User: What surface does this minibinder cover on its target, the putative L,D-transpeptidase YkuD from Bacillus subtilis?

Target: MLTYQVKQGDTLNSIAADFRISTAALLQANPSLQAGLTAGQSIVIPGLPDPYTIPYHIAVSIGAKTLTLSLNNRVMKTYPIAVGKILTQTPTGEFYIINRQRNPGGPFGAYWLSLSKQHYGIHGTNNPASIGKAVSKGCIRMHNKDVIELASIVPNGTRVTINR

Starting binder: PGYKKELIDLGNIEDNKEFIKEIRRLFKKALKQMLKDGASDDEIKPLFFDHEVVFFIKAVEGGIPKPDKIWSKMKKEMEKLVQ

This is the structural model for those sequences.
């Protein structure tokens, strides 16, 4: 199962929201959390595999506006993306794909892949002209054909590194 | 600008029915204020887009059924105010 290291400022509610699970499910998987939450503590996220058993890795460059898919540390494909504007920048750090929805509707095009950050995802688009620009509200936007391909390759639990 | 903070804060509403009620209320409130202030079509377009994005993020995260139908109805209501 996925093990998450608690960061300073995390709460039970913020972790549950980021991983799109209930606080009850998080407590059930980690009974010791009833005594409180401590930065540096490792907790189990139920319903997600150990990410290090997954040979795929996704690297996002905000500056280059690219998403690179690797298999066993070898680059398979690099996709152009849209990223957030200065005031709504795409978050940096280490994340995981935690769930997905085909045909989410509205501006998200053909696919939505949730990141382990509340309100953020990798998704398709109904505005392909925006790809390659810093124009989104923080989500990572891909061409529909690209996000469909990515979703067909990588499972939930896949690591996503987002750098400037 | 003035509506964006309230709109972002809506993402914290857990109940889907309460969220739909609140985003509709805030969307209408902001739109009426912009129209009162003489806002152009170019100024109104971002308002519609920003509310659409927040609604569909909540629809994905909260499991709102048939979100395109709900959004289409809300959008049409707001478009009538612009006439």

Model: Mostly loops. The target's stretch from P104 to F108, with W112 on a strand, offers rings and glycine backbone to the binder's third helix. Target R20, H119 and K137 add polar groups. The structures and binding outcomes here all come from computation, and none is measured.

User: Take the best design so far as the parent sequence for each variant. What does the binder mutation F56->Y do to binding?

Model: It sharply weakens predicted binding. Binder F56, on helix 3, lies against target G105, G106, P107 and F108. Tyrosine adds only a hydroxyl, yet the variant has no reliable bound pose, so there are no new contacts to explain the loss.

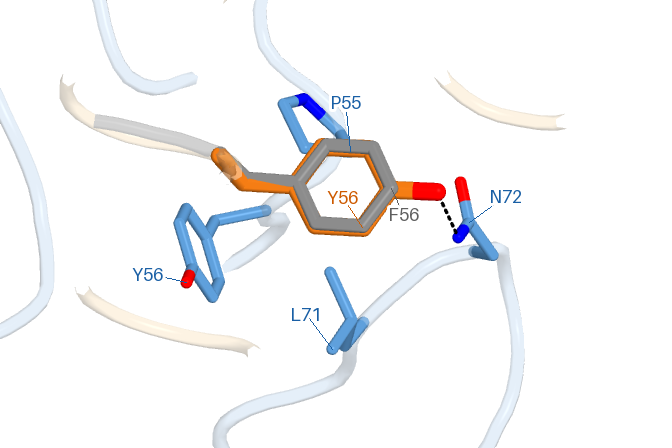
F56->Y with the old binder laid onto the new pose, showing the old side chain in gray, the new in orange, and the target's P55, Y56, L71 and N72 in blue. Dashes in these pictures mark polar contacts in a single prediction; the discussion ignores those that don't recur across predictions.

User: Would E61->W disrupt binding to the target?

Model: Yes, predicted binding is badly disrupted. Binder E61, on helix 3, forms a salt bridge with target R20 and hydrogen bonds to the backbone and side chain of target H119. With tryptophan, the binder cannot be placed confidently, plausibly because a bulky neutral ring cannot stand in for the carboxylate.

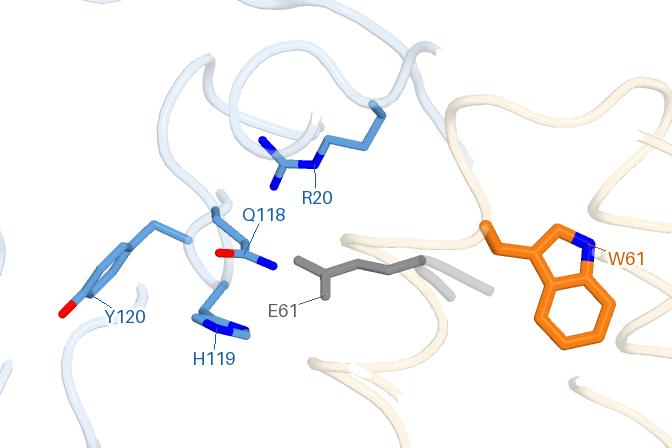
E61->W with target R20, Q118, H119 and Y120.

User: Quick question: does D68->Q make the binder bind better?

Model: No, predicted binding stays about the same, so D68 remains. On helix 4, both aspartate and glutamine hydrogen bond to the backbone of target G106. Elsewhere, binder F49, V53 and V60 gain contact with target K137, F108 and Q101, respectively, while target H119 loses its packing with binder I57 and its backbone bond to binder E61. These shifts may offset one another.

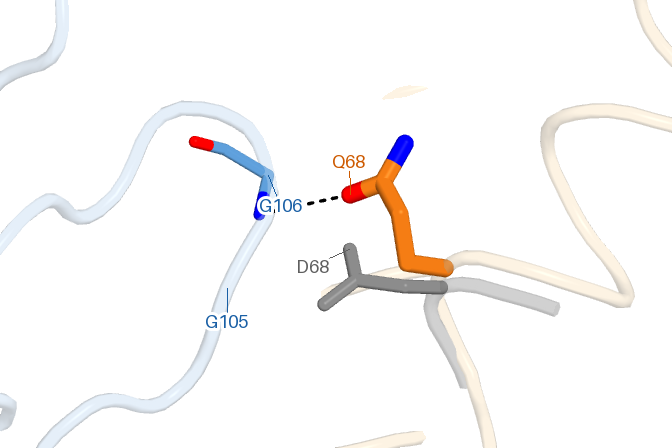
D68->Q with target G105 and G106.

User: Describe the binding consequence of E61->Y.

Model: Decline, and the predicted drop is large. No dependable pose emerges. Tyrosine can hydrogen bond, but like tryptophan it brings bulk and no negative charge, which suggests that the site by target R20 and H119 prefers an acid to a ring.

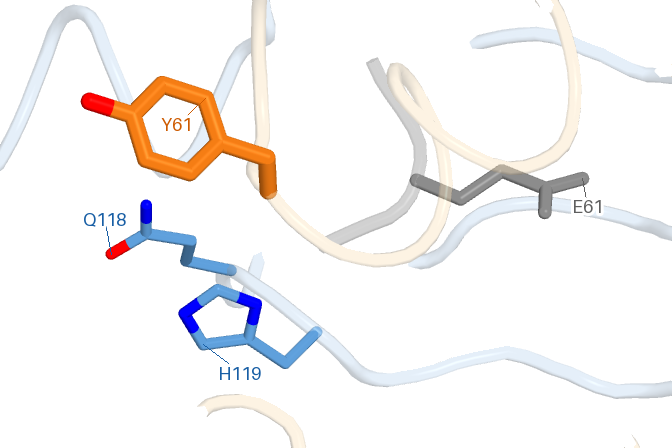
E61->Y with target Q118 and H119, the old binder laid onto the new pose.

User: What would you expect from E52->K?

Model: Expect weaker binding, likely. Binder E52, on helix 3, rests against target P107, and the lysine variant's placement is uncertain. Charge reversal may matter, but a contact with uncharged proline does not explain why.

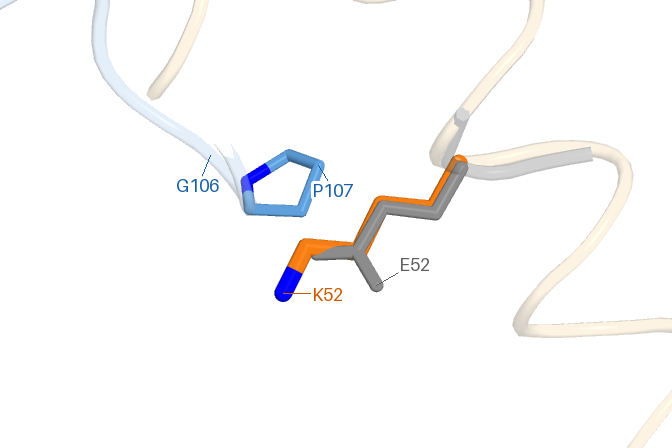
E52->K with target G106 and P107.

User: What does E52->M do to binding?

Model: It greatly weakens predicted binding. Methionine might seem a suitable nonpolar partner for target P107, but it yields no trustworthy pose. Since both a neutral and a positive replacement fare worse, the acid itself may be useful here.

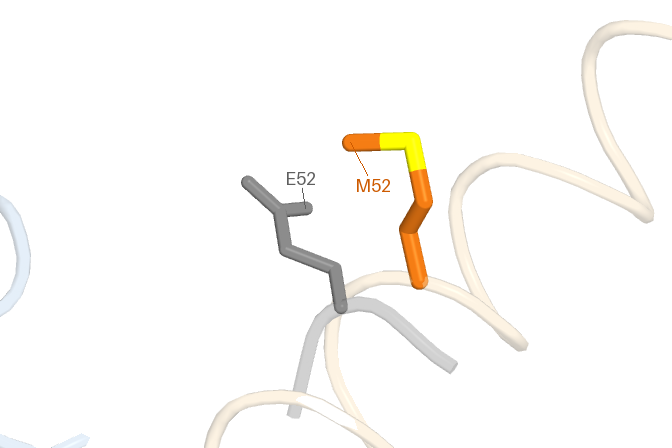
E52->M with the old binder laid onto the new pose and no target residue close enough to draw.

User: Would D68->T disrupt binding?

Model: Yes, severely, according to the prediction. The parent sequence bonds to the backbone of target G106 from here, whereas this variant has no convincing bound arrangement. Threonine branches close to the backbone and may fit this helical position less well than aspartate or glutamine.

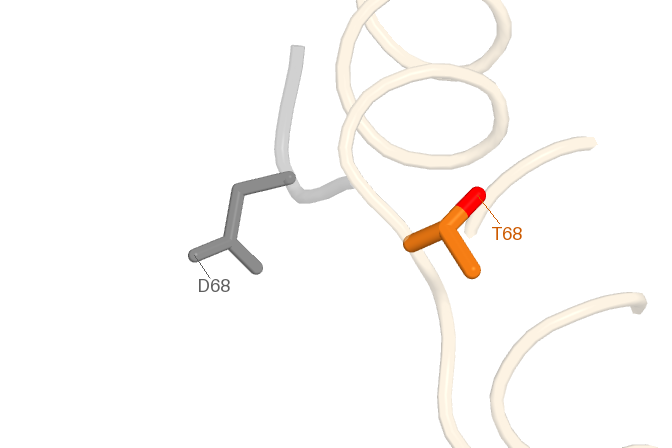
D68->T with the old binder laid onto the new pose and no target residue near enough to show.

User: Does F27->N make the binder bind better?

Model: No, it is predicted to bind worse. Binder F27, on helix 2, has no consistent contact with the target, yet asparagine leaves the pose in doubt. Replacing a large hydrophobic ring with a small amide may unsettle the binder's own fold.

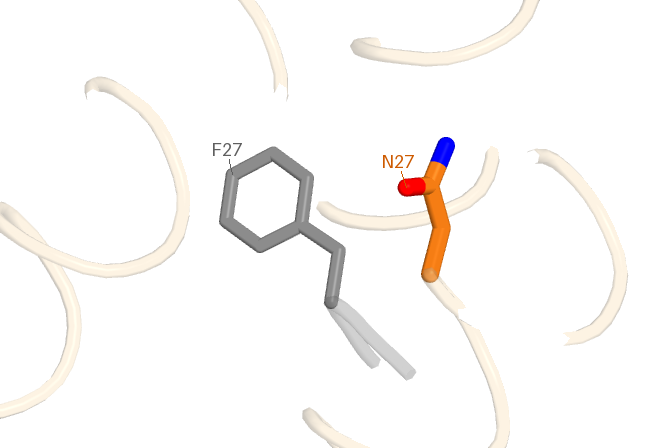
F27->N, with no target residue close enough to draw.

User: What is the consequence of F56->N?

Model: Decline, a steep one in the prediction, with no reliable pose. Asparagine probably lacks the broad face that phenylalanine lays across the target loop from G105 to F108. The starting binder is still the parent sequence.

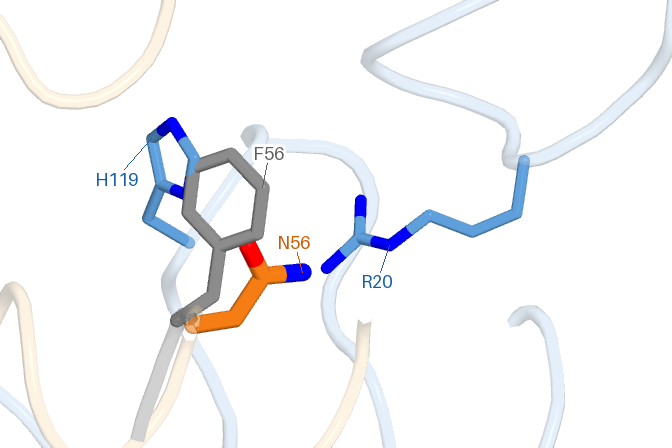
F56->N with target R20 and H119, the old binder laid onto the new pose.

User: What would you expect if G11->L were applied to the binder?

Model: Expect much stronger binding, probably. Binder G11, on helix 1, only grazes target Q118 and H119, whereas leucine packs against H119. It likely fills space that glycine leaves empty, and its greater preference for helices may also steady the binder. This variant becomes the parent sequence.

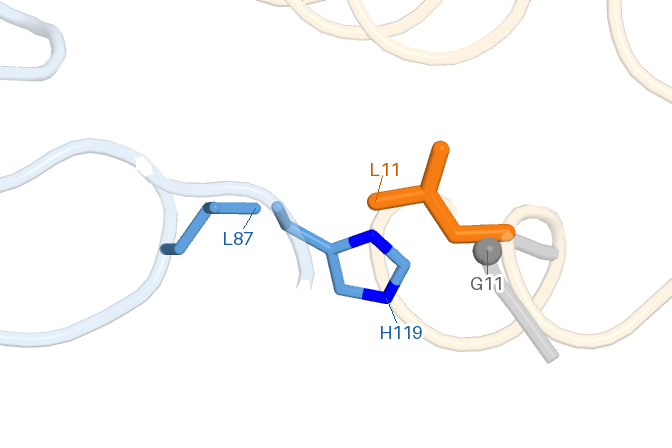
G11->L with target L87 and H119.

User: What does D68->Y do to binding?

Model: It weakens predicted binding. Tyrosine leans on target G106 without the backbone hydrogen bond that aspartate makes. Binder K4, I8 and D50 pick up contacts with target I86, T88 and L87, respectively, but binder V53 leaves target I86, and binder E61 loses its hydrogen bonds to target H119. The ring may shift the binder into a less favorable position.

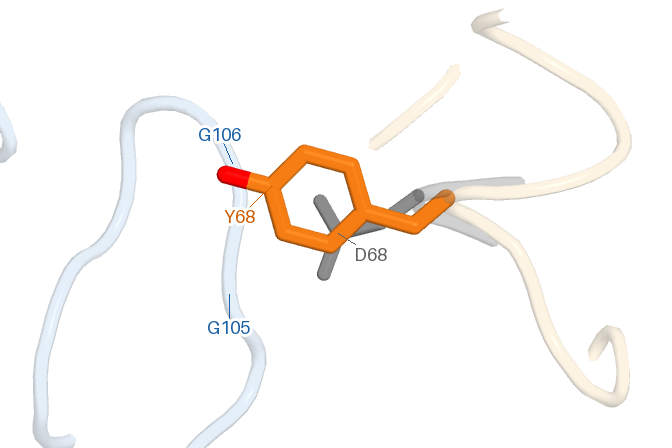
D68->Y with target G105 and G106.

User: Would V60->W disrupt binding to the target?

Model: Yes, modelled binding falls sharply. Binder V60, on helix 3, nestles against target P104, F108 and W112. Tryptophan gives no credible pose, probably because it is too large for the space among those rings.

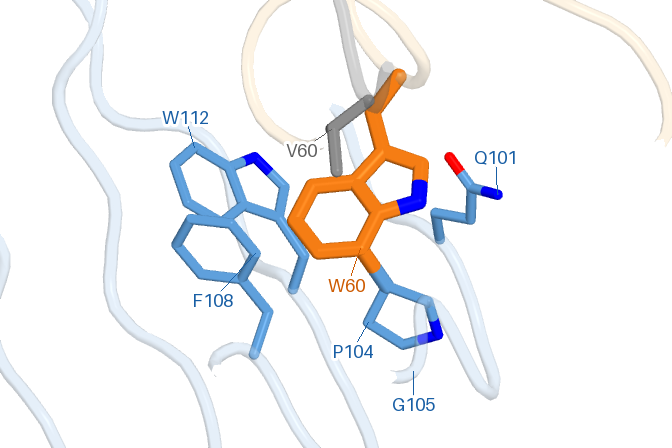
V60->W with target Q101, P104, G105, F108 and W112.

User: Quick question: does F56->Y improve binding on the current parent sequence?

Model: Yes, predicted binding goes up slightly, and Y56 is carried forward with L11. Tyrosine covers target G105 through F108 just as phenylalanine does. Binder V53 gains contact with target P107, while binder D68 loses its bond to target G106, so that bond appears dispensable here.

The same mutation fares far worse in the starting binder, which differs only at position 11. Perhaps L11 secures the pose enough to accommodate the hydroxyl.

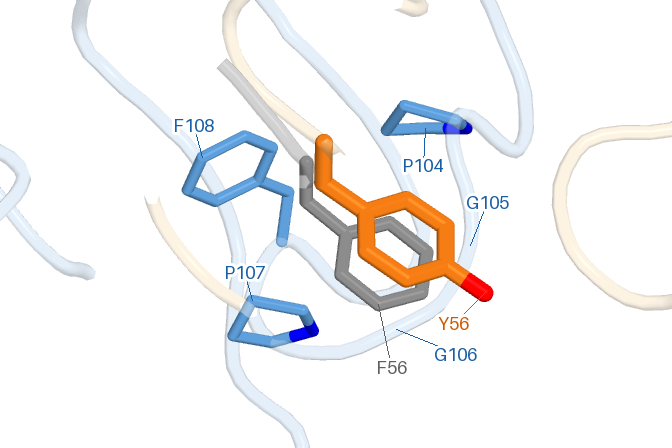
F56->Y with target P104, G105, G106, P107 and F108.

User: Describe the binding consequence of V53->T.

Model: Decline, as predicted from the modelled complex. Binder V53, on helix 3, packs against target P107 and F108, while threonine only brushes target F108 and K137. The salt bridge from binder D50 to target K137 also disappears, although binder I8 and I57 gain contact with target I86. Threonine has nearly valine's shape, so the likely problem is a hydroxyl facing nonpolar rings.

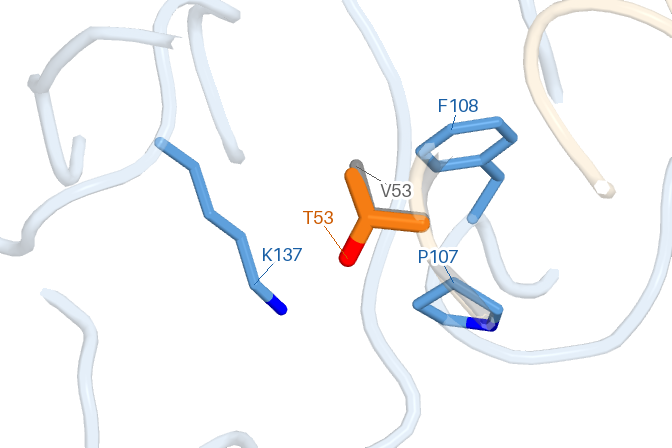
V53->T with target P107, F108 and K137.

User: What would you expect from E61->Y with L11 and Y56 in place?

Model: Expect much weaker binding, likely. In the parent sequence, E61 still pairs with target R20 and bonds to target H119, and tyrosine again leaves the pose unresolved. The mutations carried forward do not appear to make up for losing those polar interactions.

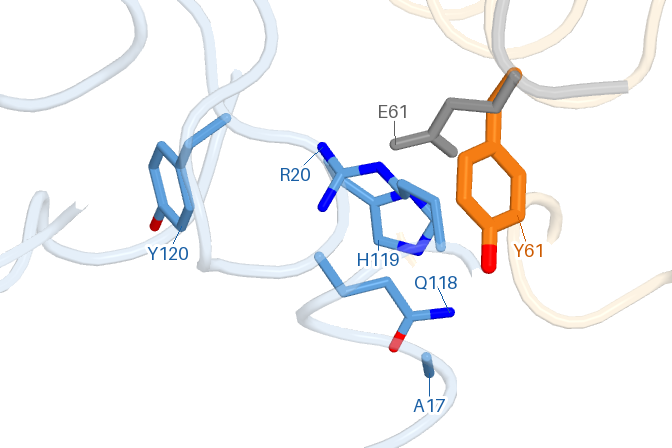
E61->Y with target A17, R20, Q118, H119 and Y120.

User: What does F49->E do to binding?

Model: It strengthens predicted binding, and E49 joins the parent sequence. Binder F49, on helix 3, only skims target R141, and glutamate makes similarly faint contact with target K137. An acid may suit this positively charged edge better than a little-used hydrophobic ring, though E49 shows no salt bridge and the contacts alone do not explain the gain.

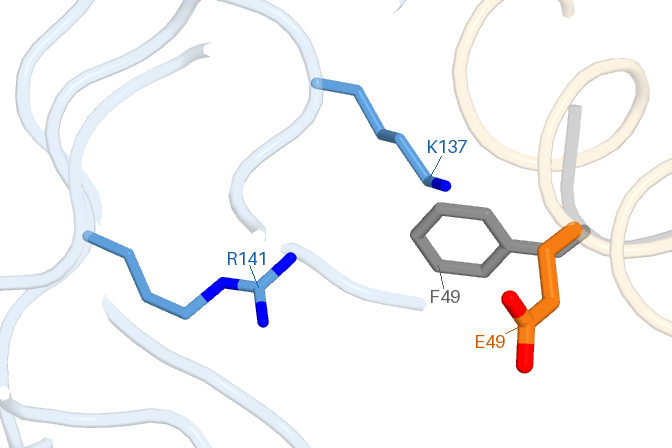
F49->E with target K137 and R141.

User: Would I8->V disrupt binding?

Model: No, predicted binding looks undisturbed. On helix 1, both isoleucine and valine rest against target L87, so isoleucine's extra carbon seems to add little. The parent sequence keeps I8.

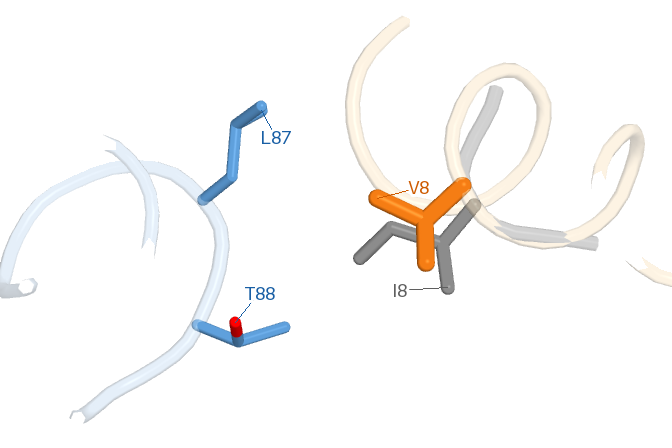
I8->V with target L87 and T88.

User: Which design ranks best overall?

Model: The one carrying G11->L, F49->E and F56->Y. Its predicted binding is far better than the starting binder's, with moderate confidence in the modelled interface.

Final binder: PGYKKELIDLLNIEDNKEFIKEIRRLFKKALKQMLKDGASDDEIKPLFEDHEVVFYIKAVEGGIPKPDKIWSKMKKEMEKLVQ

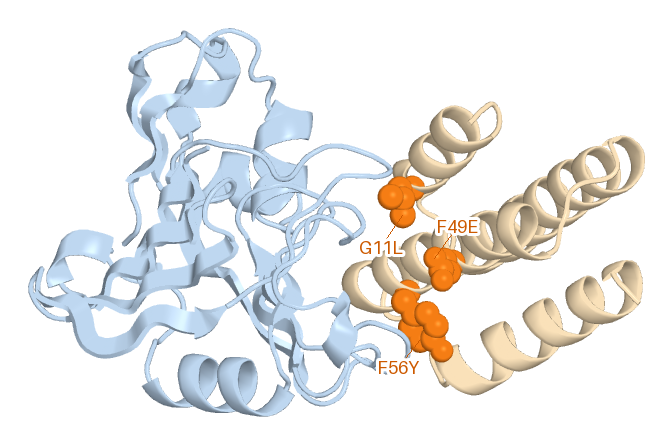
The whole final complex, with the target pale blue, the binder pale orange, and side chains that differ from the start as orange spheres.

User: What does this target want from a binder?

Model: The predictions favor an interface carried by binder helix 3, with an aromatic ring at 56 across the target's G105 to F108 loop. Tyrosine has a slight edge there with L11 present, but fares far worse than phenylalanine with G11. Around it, the nonpolar binder residues V53, I57 and V60 cover the rings of target P107, F108 and W112.

They also favor acids on that helix: E61 for target R20 and H119, E52 beside target P107, and E49 near target K137, which pairs with binder D50. On helix 1, they favor leucine at 11 against target H119, and accept isoleucine or valine at 8 against target L87. On helix 4, aspartate or glutamine at 68 suits the spot beside target G106.

In the binder, the predictions argue against aromatic rings at 61, tryptophan's bulk at 60, small polar residues at 53 or 56, lysine or methionine at 52, and threonine or tyrosine at 68. They also favor keeping F27 over a small polar replacement, even though it makes no steady contact with the target.